An arginine on a strand of the target, a bacterial PrcB C-terminal domain-containing protein, sat at the heart of this site, ringed by acidic and aromatic side chains from a 126-residue nanobody. All structures and binding changes here were computed, not measured.

Target sequence: MKWGLWLAGGLLLLILAGCRDIRVRTYAQGFSFVPATGPQITVIRSAGEMERLGIDLRGIDYRHVFAVVLLMGPHDVEGFHQVIVSIKANDTRVRVVAFEQPSDKPGVDRPNRSYTVWVIPNLVYRPGAQVQAVTPDGAPFASTTLP

Starting nanobody: EVQLVESGGGLVQPGGSLRLSCAASGRTSSLDAMAWFRQAPGQEREFVAGIDIEYRVILYADSVRGRFTNSRDNSKNTLYLQMNSLRAEDTAVYYCAAIGPARNFNFQRASDYDYWGQGTLVTVSS

In silico complex, binder last:
Amino acid sequence: MKWGLWLAGGLLLLILAGCRDIRVRTYAQGFSFVPATGPQITVIRSAGEMERLGIDLRGIDYRHVFAVVLLMGPHDVEGFHQVIVSIKANDTRVRVVAFEQPSDKPGVDRPNRSYTVWVIPNLVYRPGAQVQAVTPDGAPFASTTLP
Amino acid sequence: EVQLVESGGGLVQPGGSLRLSCAASGRTSSLDAMAWFRQAPGQEREFVAGIDIEYRVILYADSVRGRFTNSRDNSKNTLYLQMNSLRAEDTAVYYCAAIGPARNFNFQRASDYDYWGQGTLVTVSS
Repeated sequence: MKWGLWLAGGLLLLILAGCRDIRVRTYAQGFSFVPATGPQITVIRSAGEMERLGIDLRGIDYRHVFAVVLLMGPHDVEGFHQVIVSIKANDTRVRVVAFEQPSDKPGVDRPNRSYTVWVIPNLVYRPGAQVQAVTPDGAPFASTTLP
Repeated sequence: EVQLVESGGGLVQPGGSLRLSCAASGRTSSLDAMAWFRQAPGQEREFVAGIDIEYRVILYADSVRGRFTNSRDNSKNTLYLQMNSLRAEDTAVYYCAAIGPARNFNFQRASDYDYWGQGTLVTVSS
């Protein structure tokens, strides 16, 4: 995609090199047992923030990347897992299409949310960029903005 | 293209240690990630440890965290897996794998990896 073929300054001409999707990596999926009332999509820029979500994920160097975390639920029984239909990211937005499915296996009887963790380079971090999760039908169910 | 060659497998007693090496050759400057997977008889390949080269992240499967150390020598394009406190359940063929550029991937999903080594057998038995 090529936006703003003009070389002049201004908001409409901020993208001179053309538009491309930012590569996004999934690092973890699992369950959080931190109490919550609903789904959440959030931006994580430190290990402390990740820990407060109840996600034990070490090895991320937040000097170079930030994380996006989608939490879904809560459920009374462990075992609902996220199905990620797509994730697309660029310098103005991150959009996740997702839903949950119950597992065929017996789960622990324990309130939880499922999670997925993605990682995006800091070089493309733009405060105010939209971060949104939608169902496959396009209905939004969680959103935030990059701080 | 990229070729991956593993070495360092062998027979070891429970509680012992091994160090695996994976030498990458070819167009290695375009690799986004390198990882170790393992496959026990009758099992699917499972993620063990990996390094995201571009984003400088090291990730471990829960079953090996604290016992295995994954590292990379950037100057030699070599991925290492130091395996300590080995258990019978670690017995498997260990594969080195790598991801080329230009797409989203799931770091722990074997089907997302473009290049694979031949594997090296690790046997942990008394």

Numbering runs sequentially along each chain, without an antibody scheme. The arginine was target R25, followed on its strand by T26 and Y27 and preceded by a loop carrying R23 and V24. In the starting model, the binder's CDR3 ran alongside this stretch, while CDR1 and CDR2 supplied the acids. Each candidate was made from the incumbent, the best design so far, and compared with it.

## Candidate 1: A102E/N104M

With A102E/N104M as the challenger, the incumbent was predicted to remain the better binder. In CDR3, A102 had only grazed target R23, while N104 lay against target V24 and hydrogen-bonded to its backbone. Methionine lacks the amide for that bond, a possible cost, but the variant could not be placed reliably and the edits were not separated.

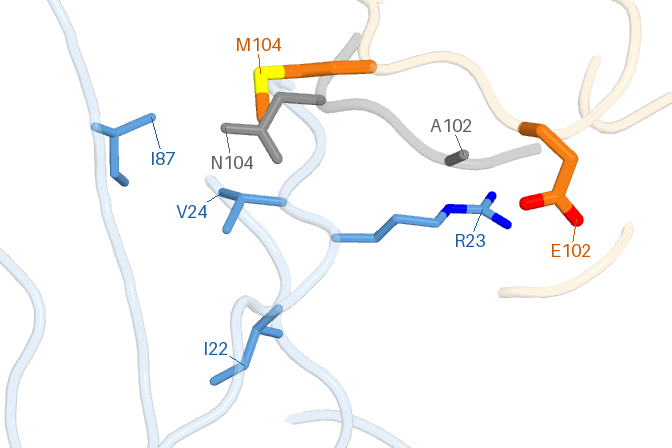
A102E/N104M near target R23 and V24, with old side chains gray, new ones orange and target residues blue. The close-ups each come from a single predicted structure, whose polar contacts are dashed; the description keeps to bonds found in a majority of the models.

## Candidate 2: D52P

There was reason to expect much weaker binding from D52P. This CDR2 aspartate had formed a salt bridge with target R25 and a hydrogen bond with target Y27, resting against both. Proline offers neither charge nor a polar group, and it constrains the backbone. Either could have mattered, though no dependable pose emerged.

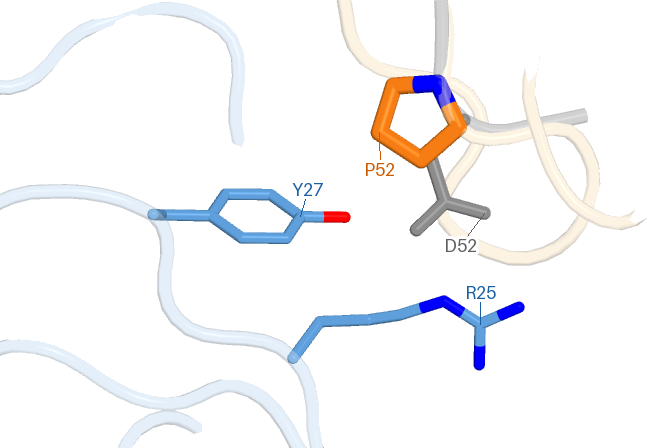
D52P laid onto the earlier pose, beside target R25 and Y27.

## Candidate 3: Y55I

With Y55I present, the binder's modelled hold loosened. Y55 in CDR2 had nestled against target R25, V65, V119 and P121, hydrogen-bonding to R25 and the backbone of R23. Isoleucine's placement was uncertain, but it presumably could not replace a broad ring with a polar tip.

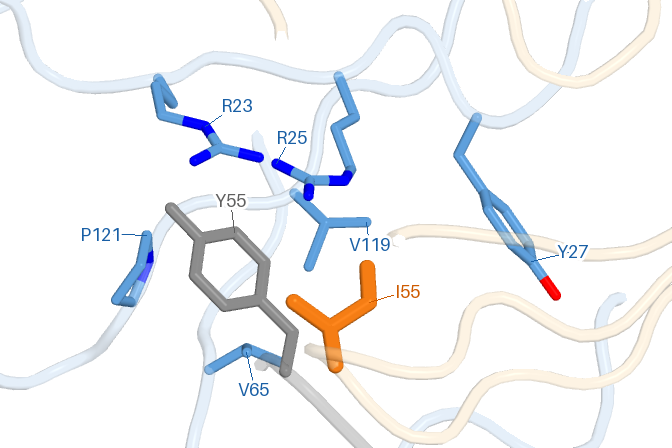
Y55I among target R23, R25, V65, V119 and P121.

## Candidate 4: F107H/Q108W

Once the binder acquired F107H/Q108W, the complex was predicted to be far less stable. In CDR3, F107 had paired backbones with target T26 and leaned on target Y27, whose backbone hydrogen-bonded with binder Q108. A more polar ring next to a bulky tryptophan may have upset this alignment, but without a trustworthy pose that remained a guess.

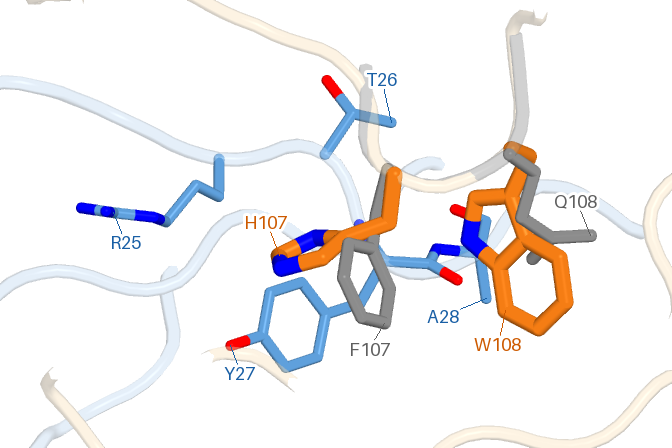
F107H/Q108W laid onto the earlier pose, along target R25 through A28.

## Candidate 5: F105Y/F107M

As for F105Y/F107M, computed binding suffered. Both CDR3 phenylalanines had made backbone hydrogen bonds with target T26, the first lying against target R25 and the second against target Y27. The new contacts were unresolved, so the added hydroxyl, the lost ring or both could have been responsible.

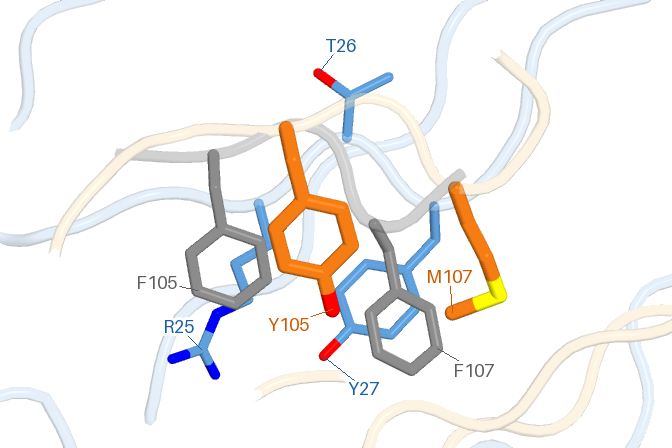
F105Y/F107M beside target R25, T26 and Y27.

## Candidate 6: A102I/F107L

The A102I/F107L variant was predicted to be less able to bind. Binder I102 gained a hydrogen bond from its backbone to target R23. L107 kept the backbone pairing with target T26 but gave up the packing against target Y27. This suggested that position 107 benefits from a large aromatic ring, although the accompanying edit clouded the comparison.

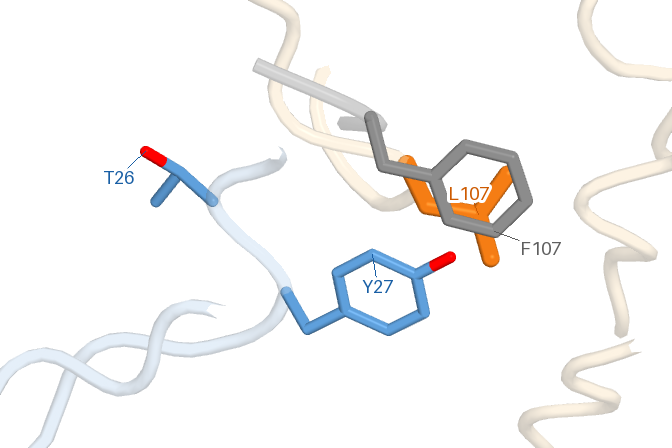
F107L beside target T26 and Y27.

## Candidate 7: P101F

Set against P101F, the starting design was still expected to bind better. P101 in CDR3 had made only glancing contact with target R23, so its contacts did not explain the loss, and the variant's pose was uncertain. Perhaps the rigid proline helped shape the loop.

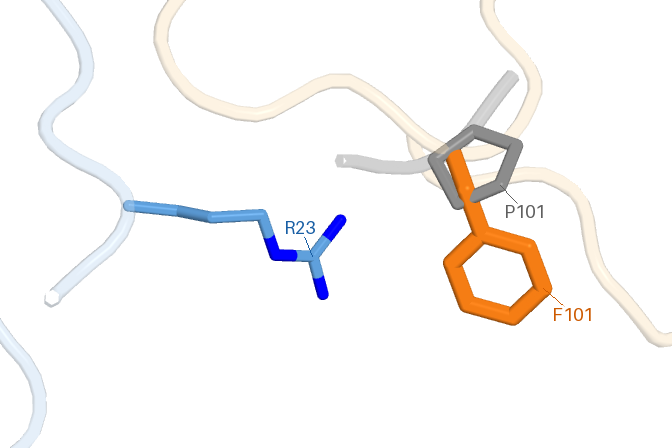
P101F near target R23.

## Candidate 8: V57A

The modelling gave reason to expect much stronger binding from V57A. The CDR2 valine had touched target Y27 and I60, and alanine retained only Y27. Lost contact hardly explains a gain, though a smaller side chain may have let the neighbouring backbone settle more comfortably. V57A was carried forward as the new incumbent.

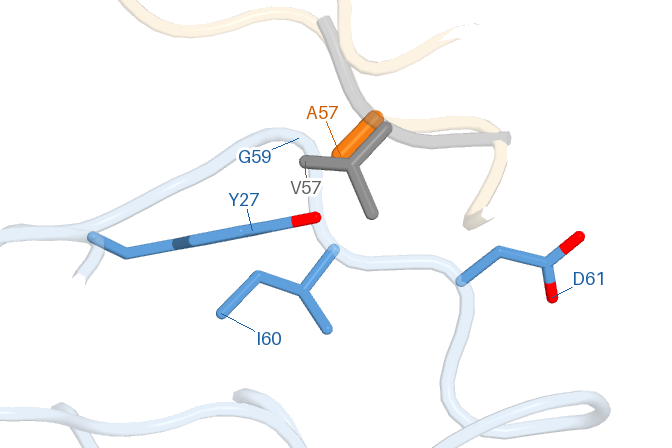
V57A near target Y27, G59, I60 and D61.

## Candidate 9: R56L/L59N

With R56L/L59N added, the predicted grip loosened sharply. In CDR2, R56 had lain against target H64 and hydrogen-bonded to it, while L59 rested on target Y27. The pair put a greasy side chain at a polar contact and a polar one at a greasy contact. Either mismatch could have hurt, and no reliable structure distinguished them.

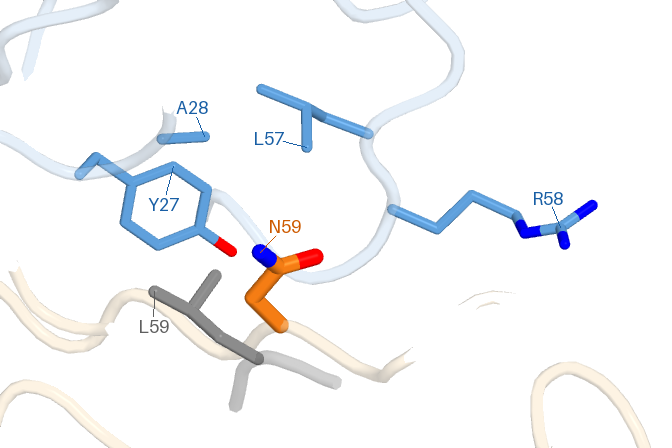
L59N near target Y27, A28, L57 and R58.

## Candidate 10: Y55V/F105T

On acquiring Y55V/F105T, the binder formed a much less stable complex in the model. Both rings had lain against target R25, whose long, flat-ended side chain suits aromatic partners. Short branched replacements probably could not cover it, although their positions could not be established.

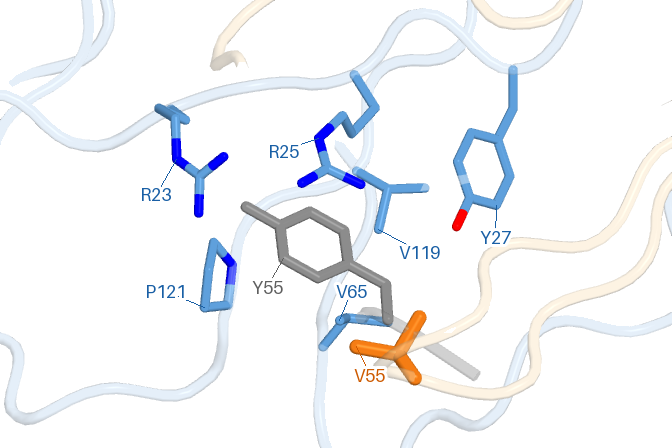
Y55V laid onto the earlier pose, among target R23, R25, V65, V119 and P121.

## Candidate 11: D52E

In the case of D52E, predicted binding suffered badly. The binder's aspartate had linked target R25, through a salt bridge, with target Y27, through a hydrogen bond. Glutamate preserved the charge but added a methylene, and yielded no convincing pose. Together with D52P, this implied that reach mattered as well as charge.

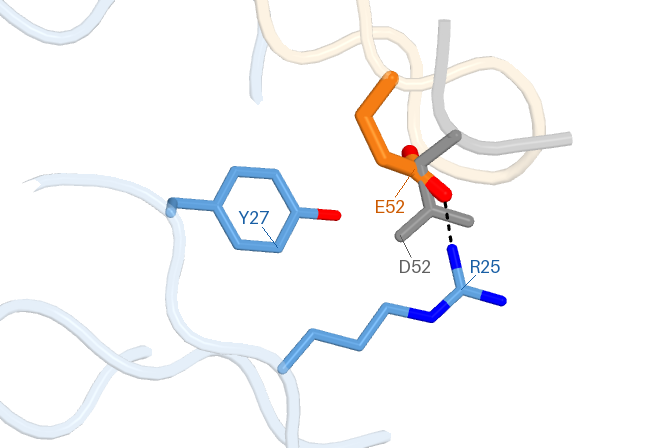
D52E beside target R25 and Y27.

## Candidate 12: F105Y

F105Y alone was expected to leave the binder far less able to bind. Tyrosine kept the packing against target R25 and the backbone pairing with target T26, and added a hydrogen bond to R25. The backbone of binder I58 also gained one to target Y27.

However, binder D52 lost its hydrogen bond and packing with target Y27, and binder N104 lost its packing with target V24. Accommodating the hydroxyl apparently cost more than the new bonds repaid.

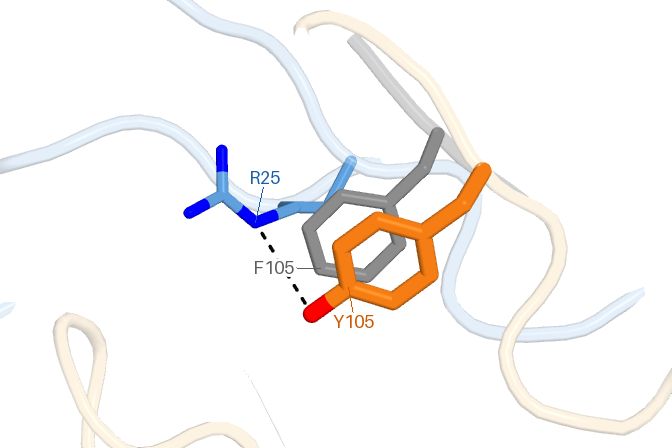
F105Y beside target R25.

## Candidate 13: I58L/N104S

Faced with I58L/N104S, the incumbent was predicted to be the better binder by far. I58 in CDR2 had paired backbones with target G59, whereas leucine merely brushed target G59 and I60. Binder S104 only skimmed target V24 and T26, losing asparagine's bond to the V24 backbone. Both loops thus lost an attachment, and the blame could not be divided.

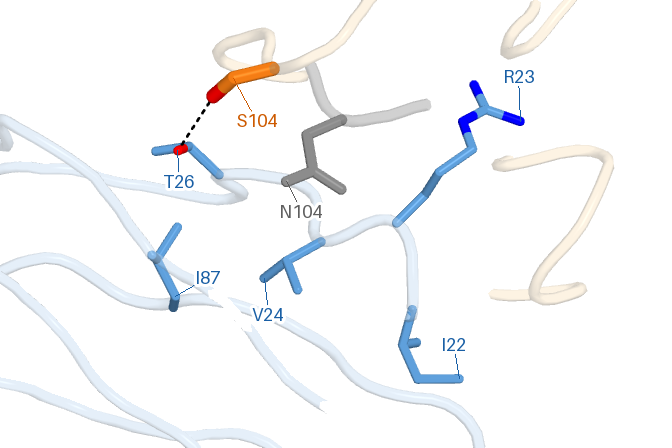
N104S near target R23, V24 and T26.

## Candidate 14: E54S

Weaker binding was to be expected from E54S. The CDR2 glutamate had formed salt bridges with target R23 and R25, while serine scarcely reached R25. A short, neutral side chain seemed a poor partner for this positively charged patch.

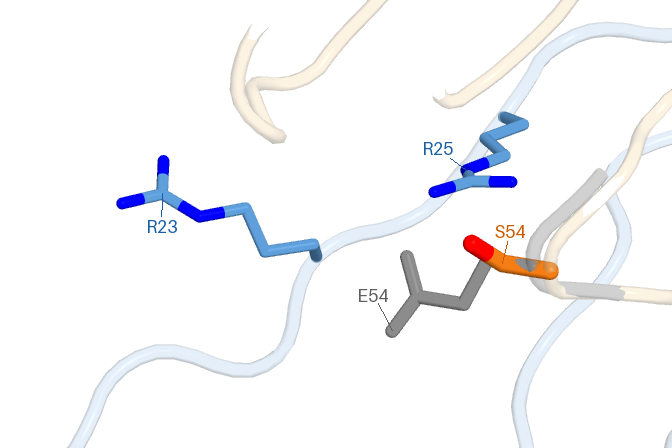
E54S beside target R23 and R25.

## Candidate 15: N104I

With N104I in place, the computed hold slackened greatly. Isoleucine made only faint contact with target V24, and its side chain could not hydrogen-bond to that backbone. Binder Q108 also lost its bond to the target Y27 backbone. Binder R65 no longer sat near the like-charged target R58, but any relief was evidently insufficient. This single edit supported a role for the amide, consistent with the earlier methionine and serine variants.

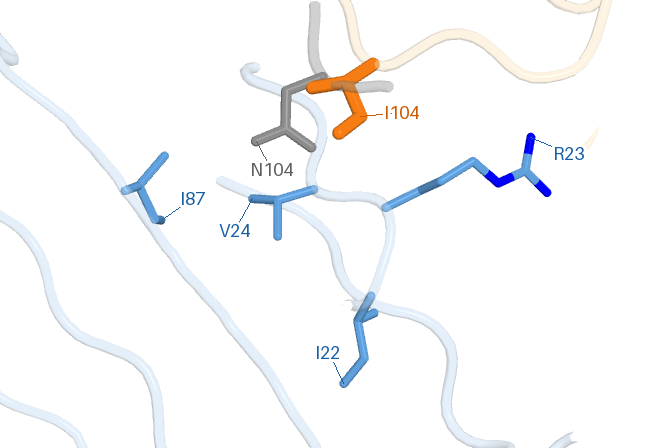
N104I near target I22, R23, V24 and I87.

## Candidate 16: D32T/F107Y

When the binder took on D32T/F107Y, the modelled complex became far more stable. In CDR1, threonine surrendered aspartate's salt bridges with target R23 and R25, barely reaching the latter. In CDR3, Y107 kept the backbone pairing with target T26 and spread its packing from target Y27 to R25, T26 and V119 as well.

The pose also shifted. Binder A57 met target V65, and binder I58 settled against target D61, pairing backbones with it. Meanwhile, binder D52 let go of target Y27, and binder Y55 left target V65. The broader tyrosine contact and reseated CDR2 plausibly outweighed those losses, but neither edit was tested alone. Both were kept.

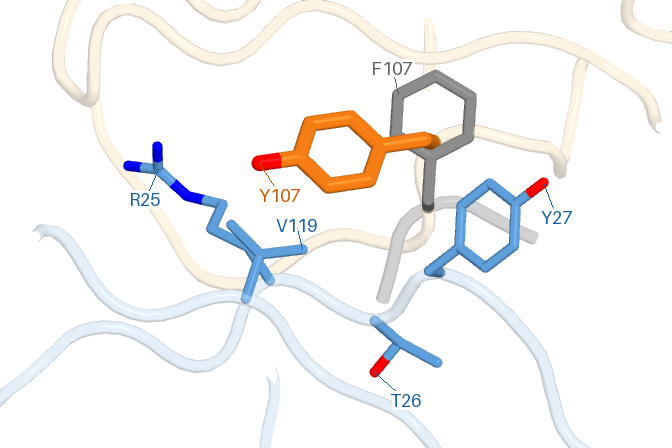
F107Y among target R25, T26, Y27 and V119.

## The resulting design

The best design overall carried D32T/V57A/F107Y and was predicted to bind far better than the start, with a confidently modelled interface.

Final sequence: EVQLVESGGGLVQPGGSLRLSCAASGRTSSLTAMAWFRQAPGQEREFVAGIDIEYRAILYADSVRGRFTNSRDNSKNTLYLQMNSLRAEDTAVYYCAAIGPARNFNYQRASDYDYWGQGTLVTVSS

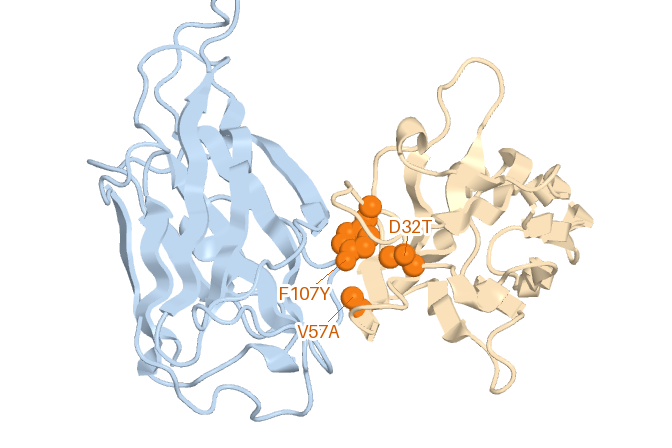
The whole final complex, with the target pale blue, the binder pale orange and the D32T/V57A/F107Y side chains as orange spheres.

The predictions favored surrounding target R25 with acids and rings: a short aspartate at binder position 52, a glutamate at 54 that also reached target R23, tyrosine at 55 and phenylalanine at 105. They also favored a CDR3 that followed the target backbone from V24 to Y27, with asparagine at 104 and glutamine retained at 108. Tyrosine suited 107, at least alongside threonine at 32. In CDR2, small alanine was preferred to valine at 57, while R56, I58 and L59, each changed only in paired edits, held target H64, D61 and Y27 respectively.

The predictions argued against replacing those rings with aliphatic side chains, lengthening binder D52, neutralizing E54, removing the N104 amide or putting phenylalanine in place of P101. Even an added hydroxyl depended on location: it was part of a large predicted gain at 107, and something to avoid at 105.